# Reading the interface between a minibinder and a flavodoxin family protein

We began with a helical minibinder of 93 residues, set against a flavodoxin family protein from Euryarchaeota. The structures here were computed, so every effect on binding is a prediction, not a measurement.

The starting design: SPDIEKDNPDEMTPIEIIVKALLFLNHYIGKLEDMGRDTTVFRRILEAVRKLKREFAVAKSEEDLERIDRDAKKTFRELKKAAREEDAAIARQ

The target, possibly one domain of the full protein: MNPKTGKPLRVLGISGSPHRQGNTEQLLDRFLEGAADAGGDTEKIILSTLEFRSCRGCNACHKTGVCVINDDFIPILTKKVPDADIVALASPIYSMSITSEMKAFIDRAHTIWAQKFKLDMVHYEKEHFIAHPGYFLTTAGMERPDIFDYAYPIITAFFNGFGCGYTPDHNITAPGMDRWGGIKGHPTALTFAYTAGKEAVRQLDKMQAEERVE

Co-folded model of the target and the binder:
């Protein structure tokens, strides 16, 4: 329960995979299913189904805090992400890092940097980070130990921007899609994602129940 | 505050243990730091849980899964004991 709205916790999943029902979307679906089973109000956004353009580096958002490119990214960045209690980003590894769709989305989030540091509109305290956990779900064909390393700084930047509490412990990884023949063959990843989503909601609910008593 | 005191590791899966322990440790270590208290024991346990998570992600055999289960339960019991002792020490100050 969100103490400010009196409503179920909002859990927003955003997939950067261009493949509907592929490995990464299935992993995200299990996380969202776990969150929903714990009473979370879940929503999933599939970036590849949206109309959007990439950031042009024009810095027009430094004046207003909102990007001048008026497309499907705007309501997500200005309302859905800020309004969510839990945000989960999901991307397969393409060419060493996240997909182009996810990177375009994250680049367009420069607007929150502008709101914070050019316009002084937003300030996130430690308590905000604790109350708004961020998760990263990712898949890779290979099993190399470092296959996810180049994605993490990009994901960290997004979550820090929106005052979301994200640490490496919030990573849910599924290497070896080639070995397992896809995510359904992976021995542990889908169950891990489900349990993580469920516990993310349960633990945040417990913390916020304590705040209401006070 | 995530809370683990009522959790019985013998009734939990290794996934539940890993997920709950990570959530608890991340919060609890931050709380101890804010109080200026030593976090060494809890950071050691956190690294043990992180190792279990990594092993679980690449586990290939039933033997590996059984070992991870045993180690997860042992680590969770250690965590509960350490947290109980630390909470008692905080209450005495």

The binder's first helix lay along a target helix, with Ile15, Ile18 and Val19 gathered around the target's Phe192. Nearby, the binder's Leu22, Asn26 and Arg50 met Asp169 in a target loop. The second helix ran on toward the target's His186 and Thr188, and just past its end, the binder's Lys60 reached the target's Glu143. Each variant was compared with the working design, meaning the best one up to that point.

## The target loops around Asp169 and His186

The first variant put tyrosine in place of Leu22, a residue of the binder's first helix that rested against the target's Asp169. It ranked far worse than the starting design. No reliable placement on the target emerged, so there were no new contacts to inspect. A reasonable guess is that the long, rigid ring crowded a loop that leucine had fitted against.

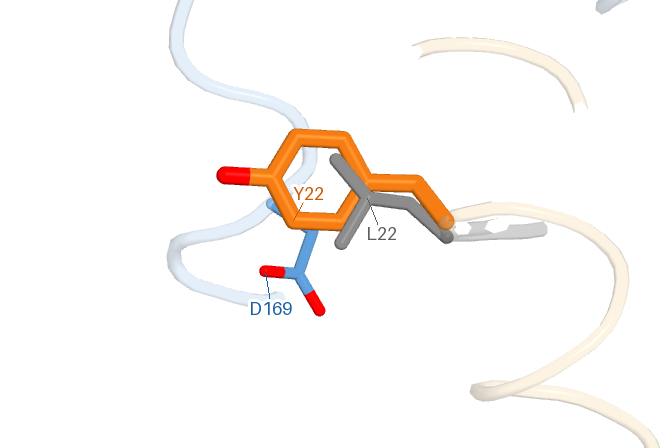
Tyrosine in place of Leu22 is shown with the target's Asp169, with the old side chain gray, the new one orange and the target's residues blue. Dashes in these pictures mark polar contacts in a single prediction; the text goes by what most predictions agree on, which may be fewer bonds.

Next came histidine in place of Ala57, in the second helix, where the binder's backbone made a hydrogen bond to the target's His186. This variant was inferior by the score. The histidine leaned on the target's Phe192, but the hydrogen bond was gone. Perhaps a small residue let this end of the helix settle in a way that a ring could not.

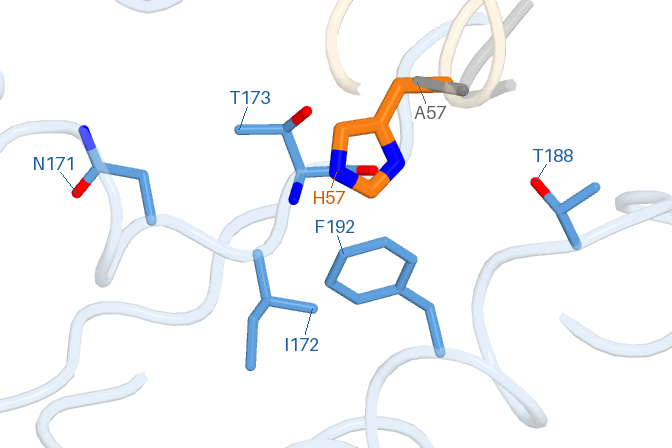
Histidine in place of Ala57 is shown with the target's Asn171, Ile172, Thr173, Thr188 and Phe192.

One turn back, we had leucine in place of Lys53. The lysine had hydrogen-bonded to the target's backbone at Asp169 and Asn171 while lying against Phe192. The variant ranked far worse, and its position on the target became uncertain. Leucine can cover an aromatic ring, but its side chain cannot donate hydrogen bonds to backbone oxygens, so the missing amino group was probably the costly part.

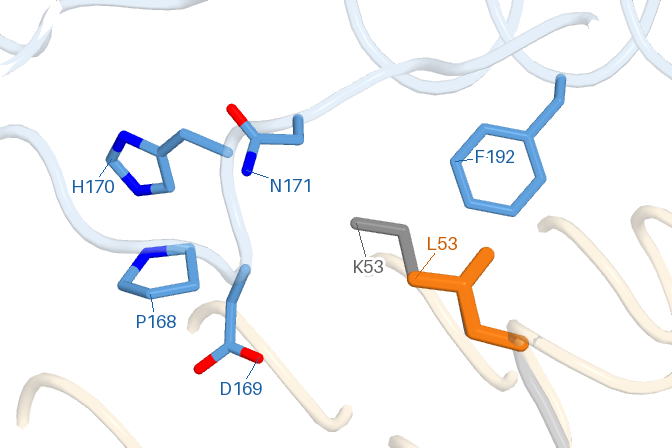
Leucine in place of Lys53 is laid onto the earlier design's pose, beside the target's Pro168, Asp169, His170, Asn171 and Phe192.

## Around the margins of the contact surface

Now consider serine in place of Ala72, in the binder's third helix, where the alanine had no lasting contact with the target. The ranking stayed about the same, and we kept the starting design. Serine did not engage the target either. Elsewhere, the salt bridge from the binder's Lys60 to the target's Glu143 disappeared, at no evident cost.

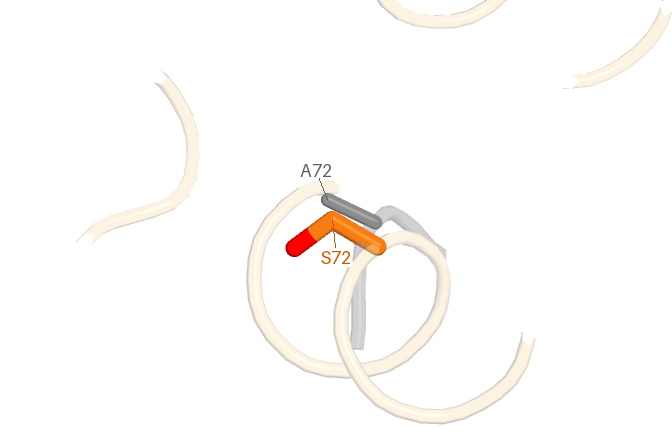
Serine in place of Ala72 is shown, with no target residue near enough to draw.

In the binder's opening loop, the next mutation put tyrosine in place of Asp7, which likewise had no regular partner on the target. This variant ranked better and became the working design. The tyrosine itself formed no lasting contact. However, the binder's Lys20 gained a salt bridge to the target's Glu199, and the binder's His27 settled against the target's Met207 while its Pro2 left that residue. The benefit was presumably indirect, perhaps through a change in the loop's shape or charge.

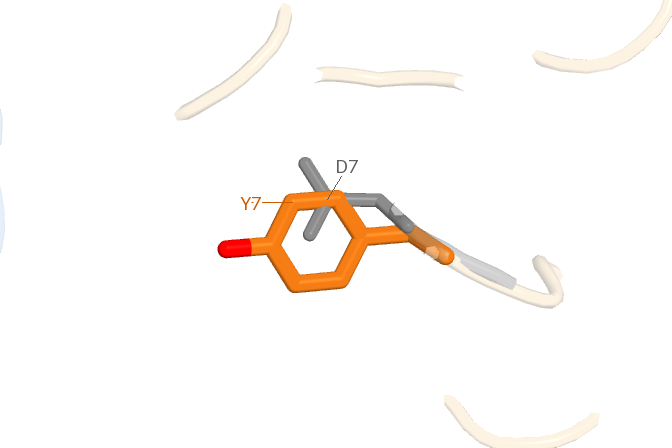
Tyrosine in place of Asp7 is shown, with no target residue within drawing range.

## Along the target helix that carries Phe192

With Tyr7 carried forward, we came to glutamate in place of Val19. This valine, in the first helix, nestled among the target's Phe192, Thr195, Ala196 and Glu199. By the score the variant was far inferior, and no dependable bound arrangement was found. The likely trouble was a negative charge forced into a largely nonpolar space, partly stripped of water and close to the target's own negative Glu199.

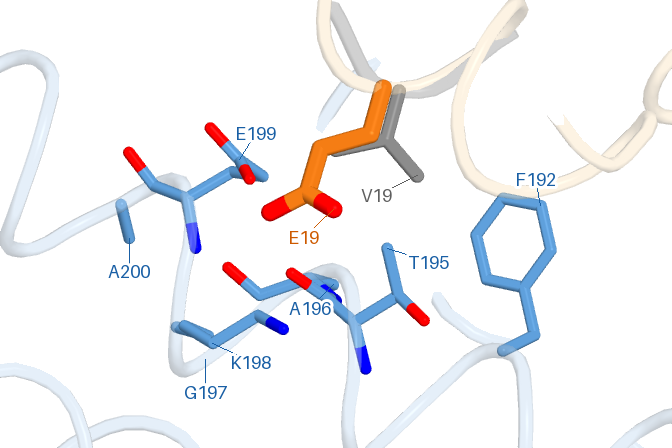
Glutamate in place of Val19 is laid onto the earlier design's pose, with target residues including Phe192, Thr195, Ala196 and Glu199.

A turn earlier in the same helix came valine in place of Ile15, whose side chain touched the target's Thr191, Phe192 and Thr195. The variant was superior by the score, so Val15 joined Tyr7 in the working design. Valine kept the same partners with one carbon fewer, and the binder's Phe56 now also reached the target's Phe192. Trimming the side chain may have let the nonpolar cluster close more snugly around that ring.

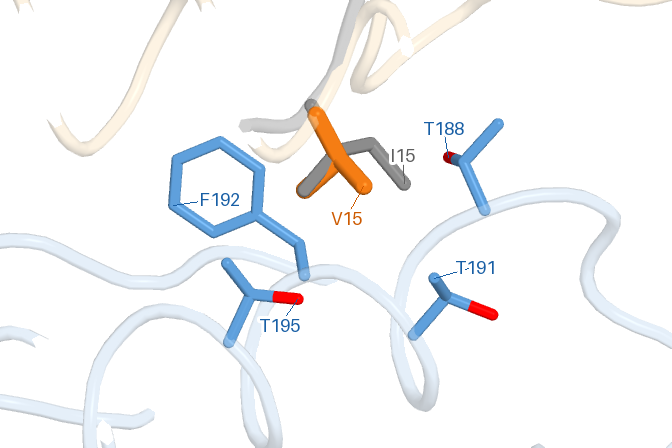
Valine in place of Ile15 is shown with the target's Thr188, Thr191, Phe192 and Thr195.

Farther along, we had phenylalanine in place of Leu23, which lay against the target's Glu199 and Gln203. It ranked worse than the working design. The ring kept those neighbors and added the target's Ala200, and the backbone of the binder's Ser1 hydrogen-bonded to the target's Glu210. But the binder's His27 lost touch with the target's Met207. The new shape may have nudged this stretch of helix out of position, which reminds us that added contacts need not mean a better fit.

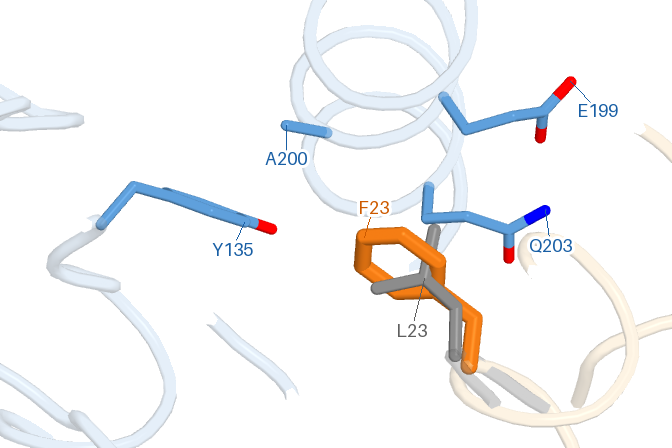
Phenylalanine in place of Leu23 is shown with the target's Tyr135, Glu199, Ala200 and Gln203.

## Charged side chains in and around the interface

What about lysine in place of Arg50? From the second helix, the arginine lay against the target's Asp169 and formed a salt bridge with it. The variant ranked far worse, and the binder could no longer be placed with confidence. Since both residues are positive, charge alone was apparently not enough. Arginine reaches farther, and its flat guanidinium group can meet a carboxylate in a geometry that lysine cannot copy.

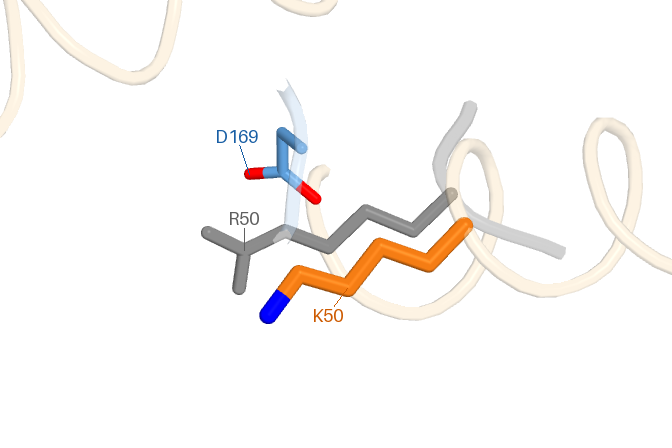
Lysine in place of Arg50 is shown with the target's Asp169.

Back in the opening loop, glutamate in place of Lys6 reversed a charge that had no persistent contact with the target. The variant came out about level with the working design and was not kept. Glutamate found no partner either, which suggests that the target was largely indifferent to the charge here.

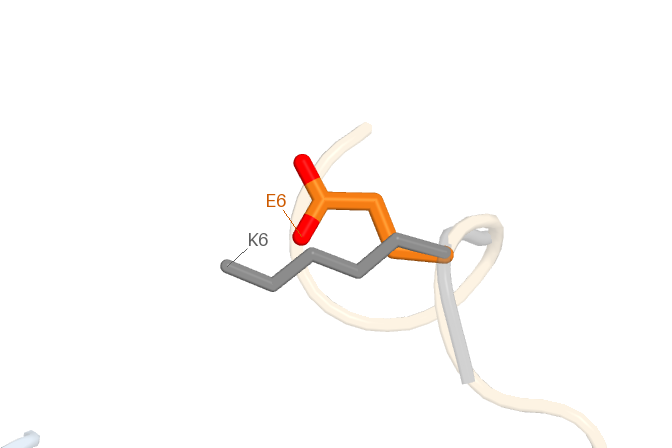
Glutamate in place of Lys6 is shown, with no target residue close enough to include.

Then came arginine in place of Lys20, in the first helix. The lysine rested on the target's Glu199 and formed a salt bridge with it, close to the target's positive Arg202. The ranking hardly moved, and lysine stayed. Arginine reproduced both the attraction and the nearby like charge, so the balance was probably unchanged.

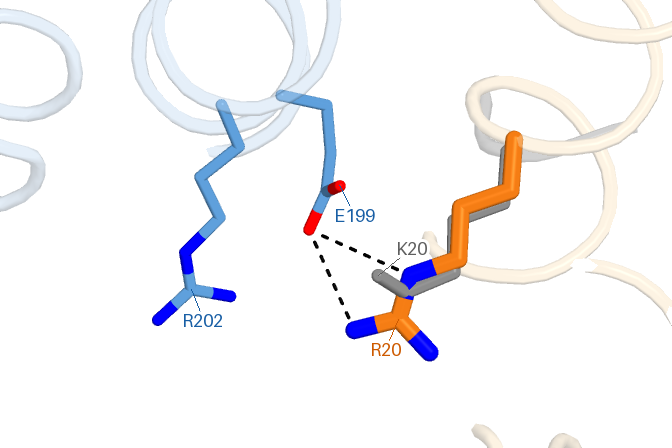
Arginine in place of Lys20 is shown with the target's Glu199 and Arg202.

## The outer reaches of the binder's contact helices

The next variant had leucine in place of His27, the first-helix residue that leaned on the target's Met207. It was about equal by the score and was not carried forward. Leucine touched both Met207 and Gln203 on the target. This spot seemed to accept either side chain as a packing surface, with no special need for histidine's polar ring.

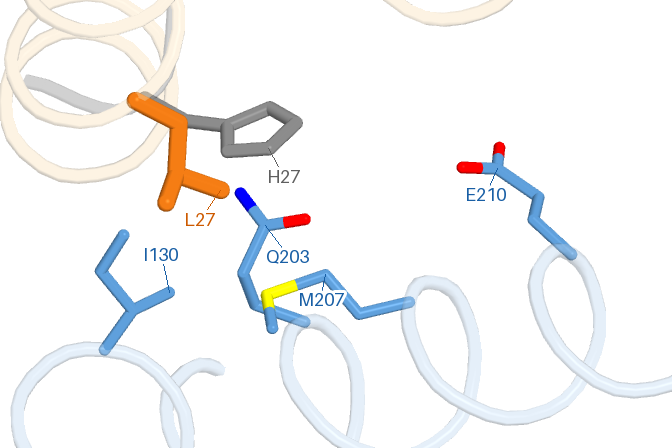
Leucine in place of His27 is shown with the target's Ile130, Gln203, Met207 and Glu210.

We returned to the second helix with proline in place of Ala57, whose backbone hydrogen-bonded to the target's His186. This variant ranked worse. Proline kept that bond and touched the target's Pro175. Meanwhile, the binder's Lys53 gained packing against the target's Asp169, and its Lys60 slipped off the target's Trp180. A lost hydrogen bond therefore could not explain both histidine and proline. More likely, each disturbed a helix end that suited small, helix-friendly alanine.

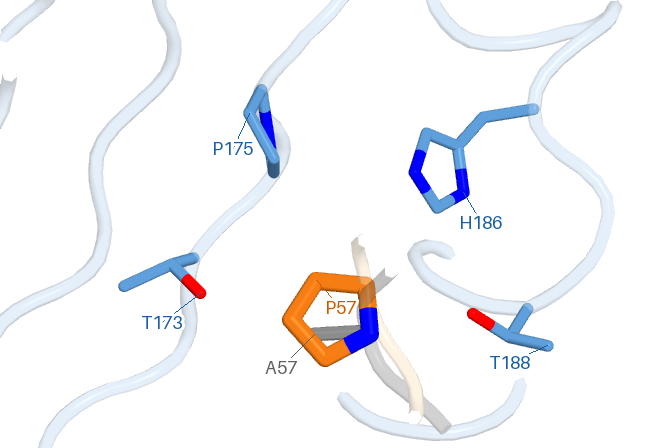
Proline in place of Ala57 is shown with the target's Thr173, Pro175, His186 and Thr188.

Near the far end of the first helix came glutamate in place of Asp34, which formed a salt bridge with the target's Lys126. The variant ranked about the same, leaving the working design as it was. The longer side chain only grazed Lys126, so this outlying salt bridge probably contributed little.

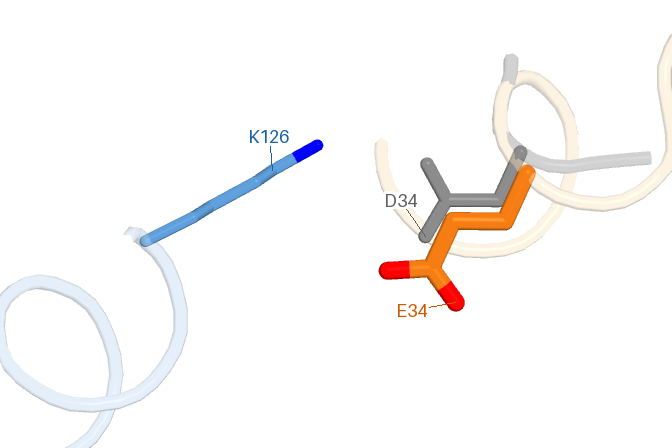
Glutamate in place of Asp34 is shown with the target's Lys126.

## The target's Gln203 and Glu143 patches

Another variant put methionine in place of Leu23, the first-helix residue resting on the target's Glu199 and Gln203. It proved inferior by the score. Methionine kept those partners, the binder's Ser1 gained a backbone hydrogen bond to the target's Glu210, and its Pro2 met the target's Gln203. As with phenylalanine, the binder's His27 parted from the target's Met207. The shared pattern suggests that leucine's compact, branched shape seated the helix better than either longer side chain.

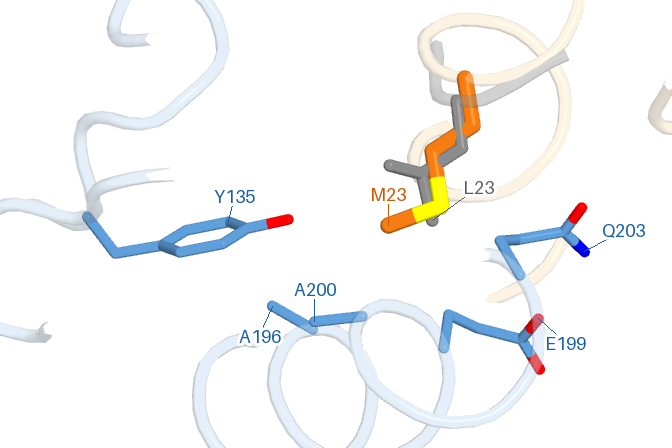
Methionine in place of Leu23 is shown with the target's Tyr135, Ala196, Glu199, Ala200 and Gln203.

In the loop after the second helix, we had leucine in place of Lys60. The lysine formed a salt bridge with the target's Glu143 and lay along Arg179 and Trp180, despite sharing the arginine's charge. The variant ranked far worse. Leucine retained only the contact with Trp180. Recall that the Ser72 variant lost the same salt bridge without apparent harm, so the explanation probably involved lysine's reach and packing as well as its charge.

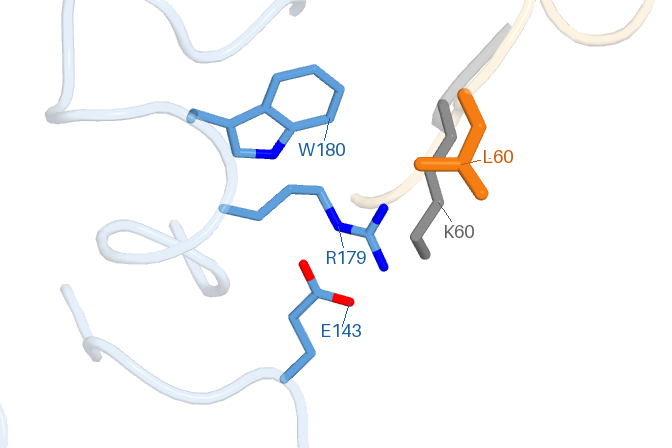
Leucine in place of Lys60 is shown with the target's Glu143, Arg179 and Trp180.

## The interface as a whole

The best design overall carried tyrosine in place of Asp7 and valine in place of Ile15. It ranked far better than the start, and its interface was predicted with confidence.

The final sequence: SPDIEKYNPDEMTPVEIIVKALLFLNHYIGKLEDMGRDTTVFRRILEAVRKLKREFAVAKSEEDLERIDRDAKKTFRELKKAAREEDAAIARQ

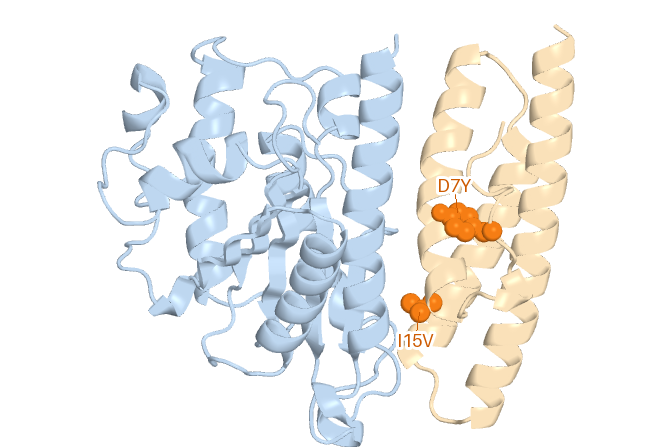
The whole final complex is shown with the target pale blue, the binder pale orange and the side chains that differ from the start as orange spheres.

So what did this target want from a binder? The predictions favored a nonpolar cluster around the target's Phe192, built from the binder's Val15, Ile18, Val19 and Phe56. They also favored specific polar partners for the target's Asp169 loop: arginine at binder position 50 for the carboxylate and lysine at 53 for the backbone, with the untested Asn26 alongside. Lysine at 60 suited the patch formed by the target's Glu143, Arg179 and Trp180.

Among the residues tried, the predictions preferred leucine at binder positions 22 and 23, alanine at 57 and, apparently indirectly, tyrosine at 7. Positions 6, 20, 27, 34 and 72 each tolerated the one mutation tested. For predicted binding, the things to avoid were a negative charge at 19, larger side chains at 22, 23 or 57, leucine at 53 or 60, and lysine as a stand-in for arginine at 50.